Designing an antibody Fv against TusB

The target is sulfurtransferase complex subunit TusB from a Candidatus Bathyarchaeota archaeon, and the site poses a problem of mixed chemistry. A helix and a strand near the end of the chain present aromatic and aliphatic side chains, with acidic residues and backbone polar groups close by. A binder has to cover the nonpolar surface while leaving those polar groups access to water or giving them new partners. Every structure and binding effect described here is predicted by computation, not measured.

Target sequence: MLLVVLGSGEEGERDALLEMIGRGTLLLLVHGACKFAADEGFREEARRRGVKLFALREDLEEGGLLDQKIDCVEVVDYDGWVRLLEGCESVFSWL

Starting Fv: VH: QVQLQESGPGLVAPSQSLSITCTVSGFSLTNLSVNWVRQPPGKGLEWLGMISFFGKTSYNSALKSRLSISKDNSKSQVFLKMNSLHTDDTARYYCARVRRLVTDYWGQGTTVTVSS VL: DIVLTQSPASLSASVGETVTITCRASGNVGILLAWYQQKQGKSPQLLVYYISKLADGVPSRFSGSGSGTQYSLKINSLQPDDFGSYYCQHSYGNIYTFGGGTKLEIK

In silico complex, binder last:
């Protein structure tokens, strides 16, 4: 199982990454990428590719996004991030 | 079981290039990444760069113009090259394994002296 | 690049004392903060990772804490074997930057 940590808020980098990943990938949104949790088109494309989405609570709070309805994205705290890292043999950072 | 061993030239003249080989065992370079770190005598640790398991590199921005990291997965070797050496590049050079974004095993390091 | 400012640069303490070393990051590194111990003439060794998790074989008198941009390493009840240098490191963005180090010497 692959964990990818995406931190860049650039749509071009996001889209390039999505082309590289699919089923068996966990994708954690942090920093500037947390805004993509609220992007319906992005969530739909991730779902279509079989990618499971996560977003960091601390960064959603900083961006004012916690009160938004973000279907199909699991919100995790720092302990959840540790669990994701420990649950995946391969980890890739796109920050 | 996990081991990293650095091999370098020992003594190099200024303006020349440095080449160091890191030979690894107990893990695969196709699964895990490798850091390069140096330590000048009596000073702290300085990260130089990293090569990821799939071949992507990143470098210390202050040194990027002089650094090149590559690897040969089949030989279990990672290579560091640094051009245009100065006496300030005298240091102990380490390679270290990265797993799950943690630098967990270090080589013993090799000392490189840059002197006329 | 996110830089780490480590303090103090040097510290003298007696066996049995408790010490705290701090590390300030210029930006948020999340959980990607580790601590290394380096004894005189030896390679660095992983001590703490993910802010607060102890590496295998590390005694429980070591503890890491922090969040955001402020992190600490605490060593309770210092032993003779604890004297040496300590470094924080972040791994955010595939960049593995070290703090400047803290030299811990016997008083």
């Amino acid at each position: 199982m692959l964990l990818v940590v995406l931190g860049s808020g650039e749509e071009g980098e996001r889209d390039a990454l999505l082309e590289m990943i699919g089923r068996g990938t966990l994708l954690l949104l942090v920093h500037g990428a947390c805004k993509f949790a609220a992007d319906e088109g992005f969530r739909e494309e991730a779902r279509r590719r079989g990618v499971k989405l996560f977003a960091l609570r601390e960064d959603l709070e900083e961006g004012g996004l916690l009160d938004q309805k973000i279907d199909c994205v699991e919100v995790v705290d720092y302990d959840g991030w540790v669990r994701l890292l420990e649950g995946c043999e391969s980890v890739f950072s796109w920050l | 079981q996990v081991q990293l061993q650095e091999s370098g030239p020992g003594l190099v003249a200024p303006s020349q290039s440095l080449s160091i080989t890191c030979t690894v065992s107990g893990f695969s370079l196709t699964n895990l990444s490798v850091n390069w770190v140096r330590q000048p005598p009596g000073k702290g640790l300085e990260w130089l760069g990293m090569i990821s398991f799939f071949g992507k590199t990143s470098y210390n921005s202050a040194l990027k113009s002089r650094l090149s990291i590559s690897k040969d997965n089949s030989k279990s070797q990672v290579f560091l090259k640094m051009n245009s050496l100065h006496t300030d590049d005298t240091a102990r050079y380490y390679c270290a394994r990265v797993r799950r974004l943690v630098t967990d095993y270090w080589g013993q390091g090799t000392t490189v002296t840059v002197s006329s | 690049d996110i830089v780490l400012t480590q303090s103090p640069a040097s510290l003298s303490a007696s066996v049995g004392e408790t010490v705290t070393i701090t590390c300030r990051a210029s930006g948020n590194v999340g959980i990607l903060l580790a601590w290394y111990q380096q004894k005189q003439g030896k390679s660095p060794q992983l001590l703490v990772y993910y802010i607060s998790k102890l590496a295998d074989g590390v005694p429980s008198r070591f503890s890491g804490s922090g969040s955001g941009t402020q992190y600490s390493l605490k060593i309770n009840s210092l032993q003779p074997d604890d004297f040496g240098s300590y470094y924080c490191q972040h791994s955010y963005g595939n960049i593995y930057t070290f703090g400047g180090g803290t030299k811990l010497e016997i008083k």

Binder residues carry the label VH or VL, and unlabelled residues belong to the target. Numbering is sequential along each chain and follows no antibody scheme.

In the starting design, VL Ile31, VL Leu32 and VL Tyr50 together cover the helical face formed by Tyr78, Trp81, Val82 and Leu85. VH Arg100 and VH Leu101 lie across Leu85 and Val91, and VH Phe54 rests on Phe92. Salt bridges join VH Arg99 to Glu89 and VL Lys53 to Glu86.

The first variant, VH Asn31Arg, is predicted to stabilize the complex and becomes the running best. The asparagine in CDR-H1 has no consistent contact with the target. Arginine lies against Glu89, forms a salt bridge with it and makes a backbone hydrogen bond to Ser90, so the benefit plausibly comes from bringing an idle position into the interface.

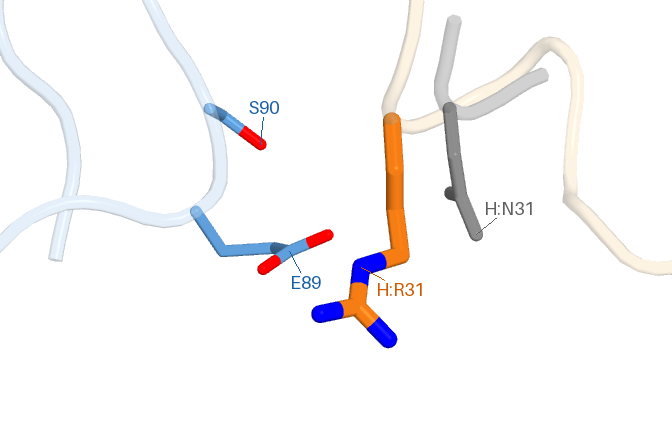
VH Asn31Arg beside Glu89 and Ser90, with the old side chain gray, the new one orange and target residues blue. These views use one predicted model apiece and draw its polar contacts as dashes; the description keeps to bonds found in a majority of the models.

VL Lys53Arg leaves predicted stability about the same and is not kept. Either side chain at this CDR-L2 position touches Val82 and pairs with Glu86, so arginine seems to repeat what lysine already does. Elsewhere, VH Phe54 loses a contact with Met20.

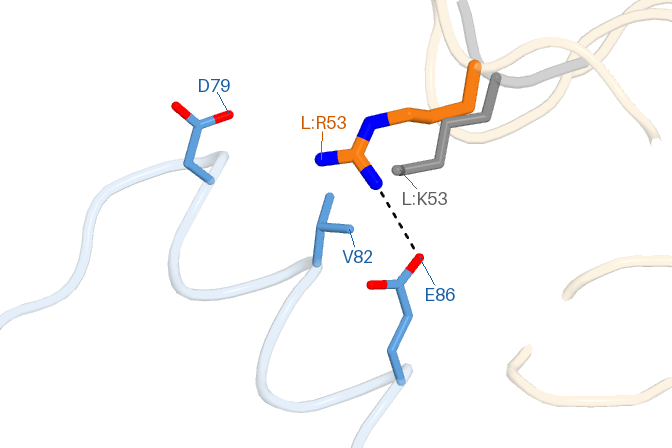
VL Lys53Arg with Asp79, Val82 and Glu86.

In CDR-L3, VL Asn94Lys is predicted to stabilize the complex and is carried forward. The asparagine sits against Ser93 and hydrogen bonds to its backbone, whereas lysine only grazes Glu13 and Leu95. These contacts do not explain the gain, although longer-range attraction to an acidic surface may contribute.

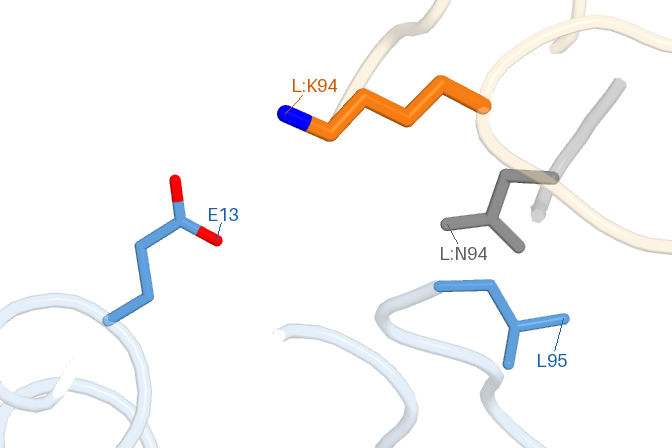
VL Asn94Lys near Glu13 and Leu95, with the old binder laid onto the new pose.

VL Lys53Val is predicted to destabilize the complex greatly, so lysine stays. The variant has no reliable binding arrangement to inspect. Valine is short and uncharged and cannot reproduce the salt bridge to Glu86, a likely reason why it fares so differently from arginine.

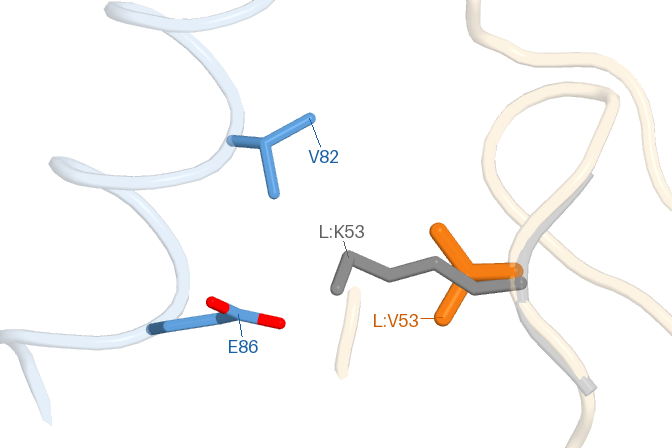
VL Lys53Val laid onto the earlier design's pose, beside Val82 and Glu86.

VH Phe53Trp brings a large predicted destabilization and is dropped. The CDR-H2 phenylalanine fits against the strand residues Leu2, Ser90 and Phe92. With tryptophan the Fv cannot be placed with confidence, which may mean that this spot has no room for a larger ring system.

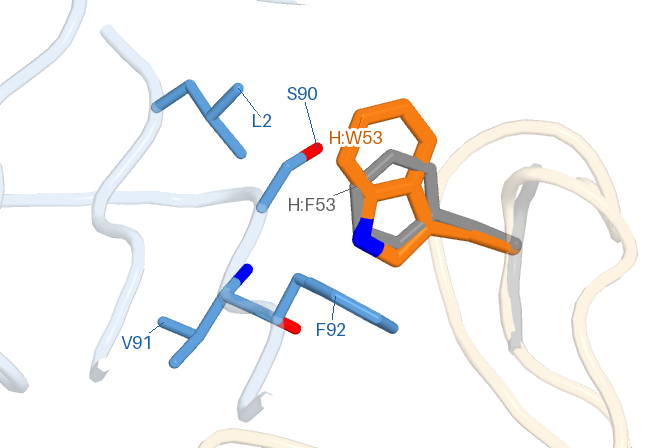
VH Phe53Trp laid onto the earlier design's pose, with Leu2, Ser90, Val91 and Phe92.

Together, VL Gly30Leu/Tyr50Trp are predicted to destabilize the complex severely, and neither is kept. In the running best, VL Gly30 skims Tyr78 and Trp81 while VL Tyr50 covers Val82 and Leu85. Both mutations add bulk against the same helix and could crowd it, but the variant's placement is uncertain and their effects cannot be separated.

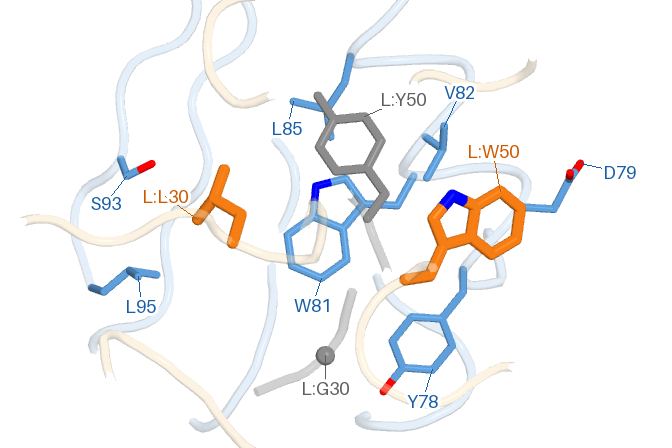
VL Gly30Leu/Tyr50Trp with target residues including Tyr78, Trp81, Val82 and Leu85.

The variant VH Asn31Arg introduced is revisited in VH Arg31Lys/VL Gly30Arg, which is predicted to stabilize the complex greatly and becomes the running best. At VH position 31, arginine by now shows only the backbone hydrogen bond to Ser90, and lysine preserves it. In CDR-L1, where glycine scarcely reaches the target, VL Arg30 lies against His31, Tyr78 and Trp81 and forms a salt bridge with Asp59, while VL Ile31 gives up Val82. Arginine suits such a spot because it can run along aromatic rings and deliver a charge beyond them. The contacts point to the VL mutation, though the outcome belongs to the pair.

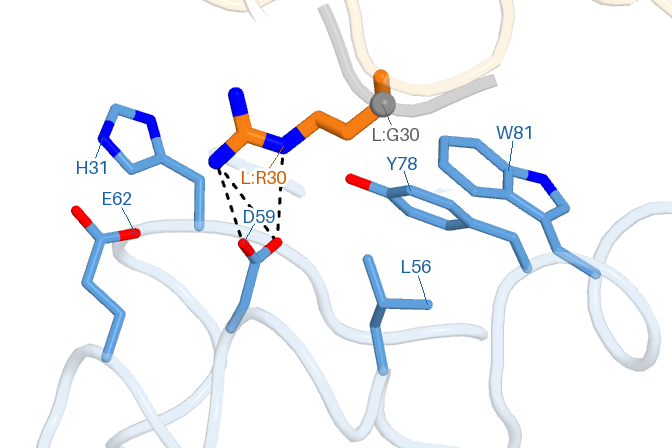
VL Gly30Arg among His31, Leu56, Asp59, Glu62, Tyr78 and Trp81.

On this new background, VL Lys53Arg is predicted to be roughly neutral, and the running best stands. Arginine holds the salt bridge to Glu86 but loses lysine's contact with Val82, suggesting that the charge pair is the more important of the two.

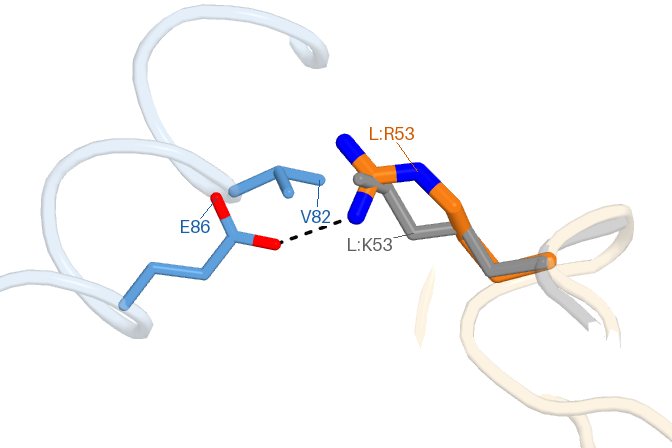
VL Lys53Arg beside Val82 and Glu86.

VL Ser52Asp is predicted to destabilize the complex sharply and is discarded. This CDR-L2 serine has no lasting target contact, and the variant gives no dependable structure of the complex, so contacts offer no explanation. A new negative charge facing an acidic target, or a change in loop shape, could be responsible.

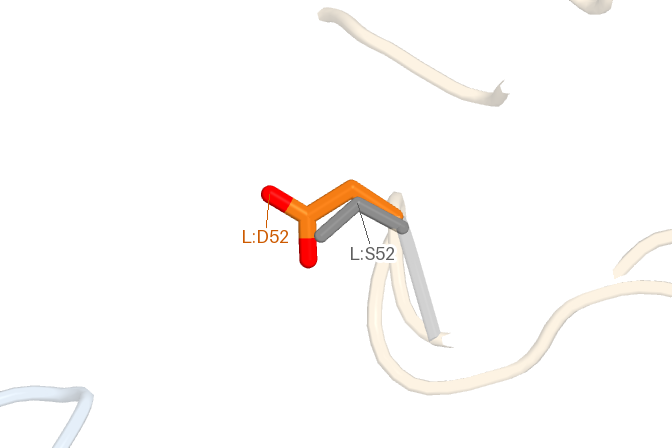
VL Ser52Asp laid onto the earlier design's pose, with no target residue close enough to draw.

In CDR-H3, VH Leu101His is predicted to destabilize the complex strongly, and leucine is retained. Histidine abandons Leu85 and Val91 to touch Ser93 and hydrogen bond with it. The salt bridge to Glu89 passes from VH Arg99 to VH Lys31, and VL Arg30 loses His31. The new polar contact apparently does not repay the loss of nonpolar packing.

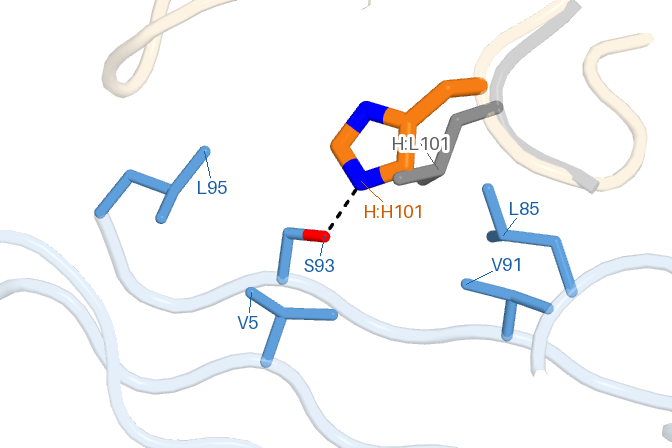
VH Leu101His with Val5, Leu85, Val91, Ser93 and Leu95.

VH Phe53Pro is predicted to destabilize the complex and is set aside. Proline only brushes Phe92, where phenylalanine fits against Leu2, Ser90 and Phe92. VH Lys56 gains a salt bridge to Glu13 and contact with Trp94, and VL Lys94 settles on Leu95, while VL Arg30 leaves His31. The gains seem too small to replace the ring on the strands.

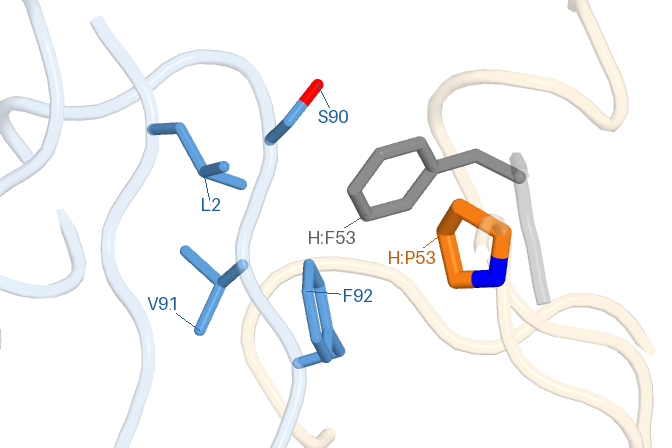
VH Phe53Pro beside Leu2, Ser90, Val91 and Phe92.

For VL Tyr50Asn the prediction is a large destabilization, so tyrosine remains. No trustworthy placement emerges for the variant. A small polar amide is probably a poor substitute for the broad ring that covers Val82 and Leu85.

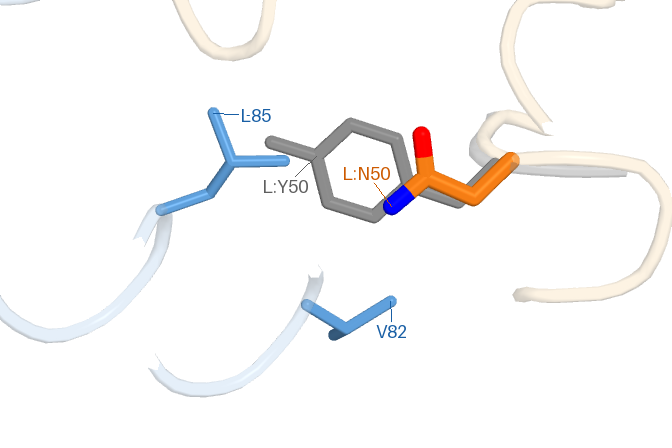
VL Tyr50Asn laid onto the earlier design's pose, next to Val82 and Leu85.

The pair VH Lys31Arg/VL Tyr50Val is predicted to destabilize the complex and is not adopted. VH Arg31 keeps the bond to Ser90 and adds packing and a salt bridge with Glu89, while VL Val50 reaches Val82 but no longer Leu85. VL Ile31 regains Val82, and hydrogen bonds form from VL Tyr49 to Glu86 and from VL Tyr92 to His31. However, VH Arg100 loses Val91 and its hydrogen bonds to the backbone of Leu85 and Cys88. A loosened fit around Leu85 may outweigh the additions, though this variant isolates neither mutation.

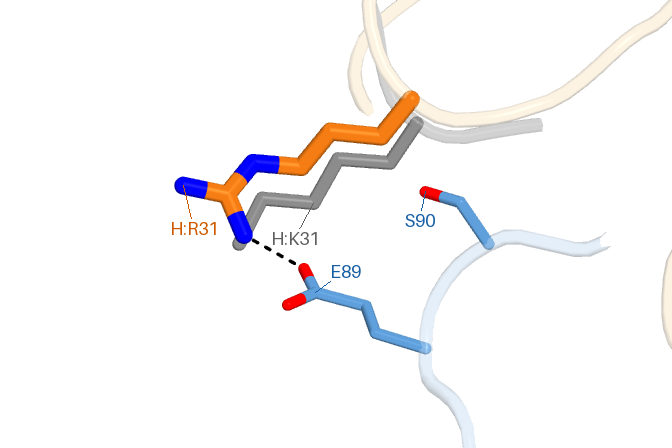
VH Lys31Arg with Glu89 and Ser90.

VL Arg30Ile is predicted to destabilize the complex greatly, and arginine stays. Isoleucine still meets Tyr78 and Trp81 and trades His31 for Val30, but it cannot pair with Asp59. New contacts from VH Lys31 to Glu89 and from VL Tyr92 to His31 do not compensate. This single mutation suggests that arginine's charge and reach supply something that nonpolar packing alone does not.

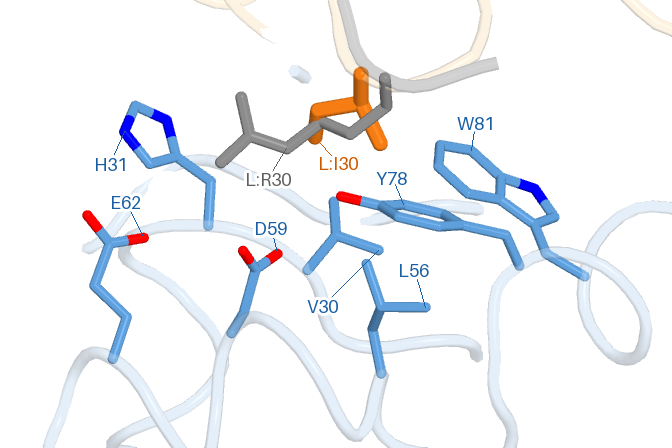
VL Arg30Ile with target residues including Val30, His31, Asp59, Tyr78 and Trp81.

A large destabilization is predicted for VH Arg100Ile, which is rejected. The CDR-H3 arginine hydrogen bonds to the backbone of Leu85, Glu86 and Cys88 and lies against Leu85, Glu86 and Val91. Isoleucine touches Trp81, Leu85 and Val91, and the Fv sits differently on the target. The end of a helix exposes carbonyl oxygens that suit arginine's hydrogen bond donors, so this residue probably helps set the binder's orientation.

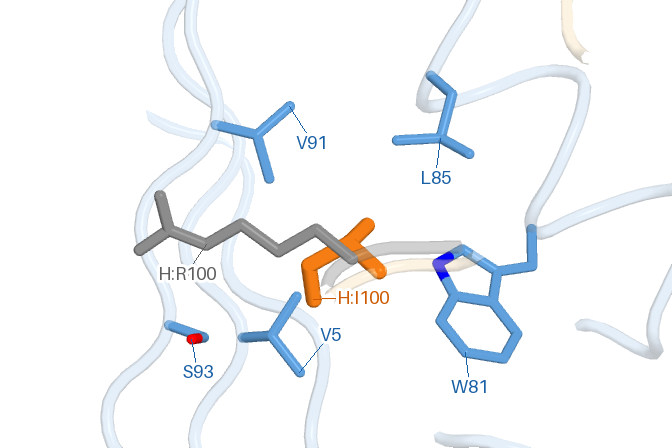
VH Arg100Ile with Val5, Trp81, Leu85, Val91 and Ser93, the old binder laid onto the new pose.

VH Phe54Leu makes little difference to predicted stability and is not carried forward. Leucine keeps the CDR-H2 contact with Phe92 but loses Met20, and the salt bridge from VH Arg99 to Glu89 also disappears. Neither lost contact appears essential here.

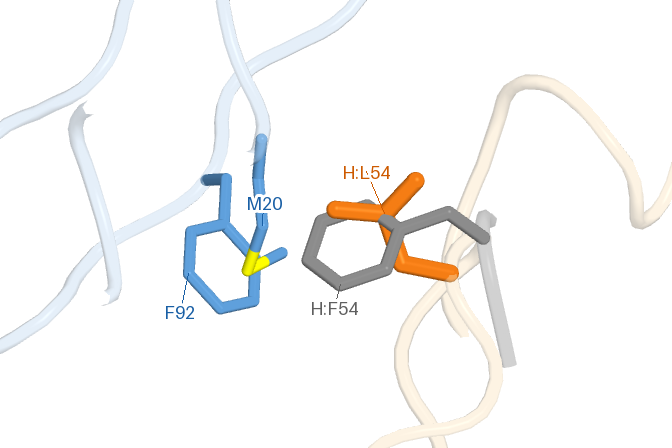
VH Phe54Leu beside Met20 and Phe92.

With VL Ile31Leu, the complex is predicted to be about as stable as before, and the running best is unchanged. Leucine stays on Trp81 and exchanges Tyr78 for Val82. VL Ile51 picks up Tyr78, VH Lys31 touches Glu89 and VL Tyr92 hydrogen bonds to His31. The helical face remains covered, which may be why either isomer serves.

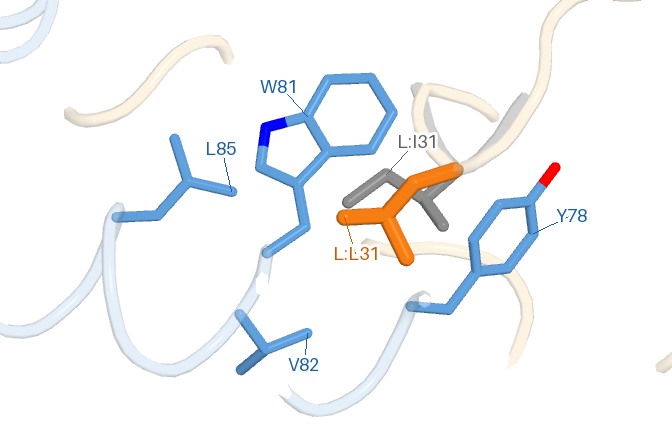
VL Ile31Leu with Tyr78, Trp81, Val82 and Leu85.

VH Lys31Arg/VL Lys53Arg is predicted neither to stabilize nor to destabilize the complex appreciably, so both lysines remain. The backbone hydrogen bond to Ser90 and the salt bridge to Glu86 persist, while VL position 53 loses Val82. Since VL Lys53Arg alone is also neutral, VH position 31 seems to accept either basic residue. That makes VL Tyr50Val the likelier cause of the loss in its earlier pairing with VH Lys31Arg.

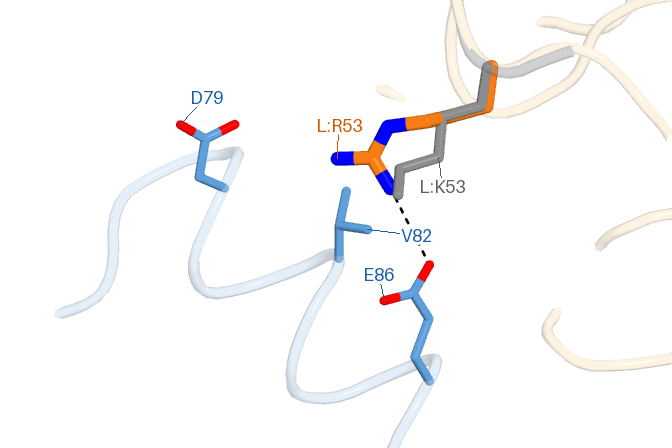
VL Lys53Arg near Asp79, Val82 and Glu86.

The best design overall is the one produced by VH Arg31Lys/VL Gly30Arg. It differs from the start by VH Asn31Lys and VL Gly30Arg/Asn94Lys, and it is predicted to form a far more stable complex.

Final Fv: VH: QVQLQESGPGLVAPSQSLSITCTVSGFSLTKLSVNWVRQPPGKGLEWLGMISFFGKTSYNSALKSRLSISKDNSKSQVFLKMNSLHTDDTARYYCARVRRLVTDYWGQGTTVTVSS VL: DIVLTQSPASLSASVGETVTITCRASGNVRILLAWYQQKQGKSPQLLVYYISKLADGVPSRFSGSGSGTQYSLKINSLQPDDFGSYYCQHSYGKIYTFGGGTKLEIK

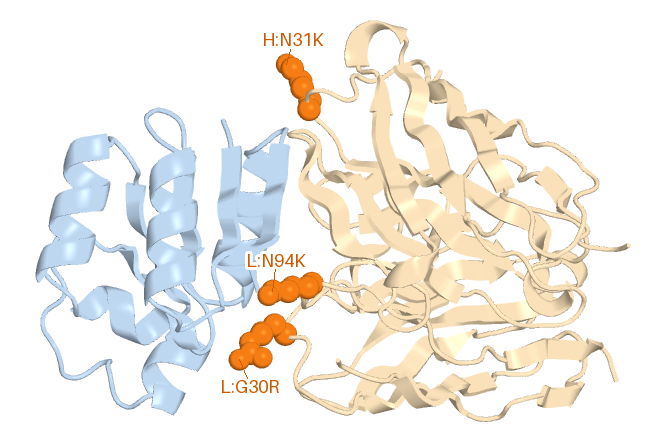
The whole final complex, with the target pale blue, the binder pale orange and the side chains that differ from the start as orange spheres.

The predictions favor a closely fitted nonpolar center bordered by long, basic side chains. The center is carried by VH Phe53 on Leu2, Ser90 and Phe92, VH Leu101 on Leu85 and Val91, and VL Tyr50 on Val82 and Leu85. Around it, they favor arginine at VL position 30 to pass Tyr78 and Trp81 and reach Asp59, arginine at VH position 100 to bond to the backbone at the helix end, and lysine or arginine at VL position 53 to pair with Glu86. Either basic residue serves at VH position 31, and lysine is preferred to asparagine at VL position 94 for reasons the contacts leave open. Leucine is tolerated at VH position 54 and VL position 31. The predictions argue against replacing VL Arg30, VL Lys53 or VH Arg100 with branched nonpolar residues, putting polar replacements at VH Leu101 or small ones at VL Tyr50, enlarging or removing the ring of VH Phe53, and placing aspartate at VL position 52.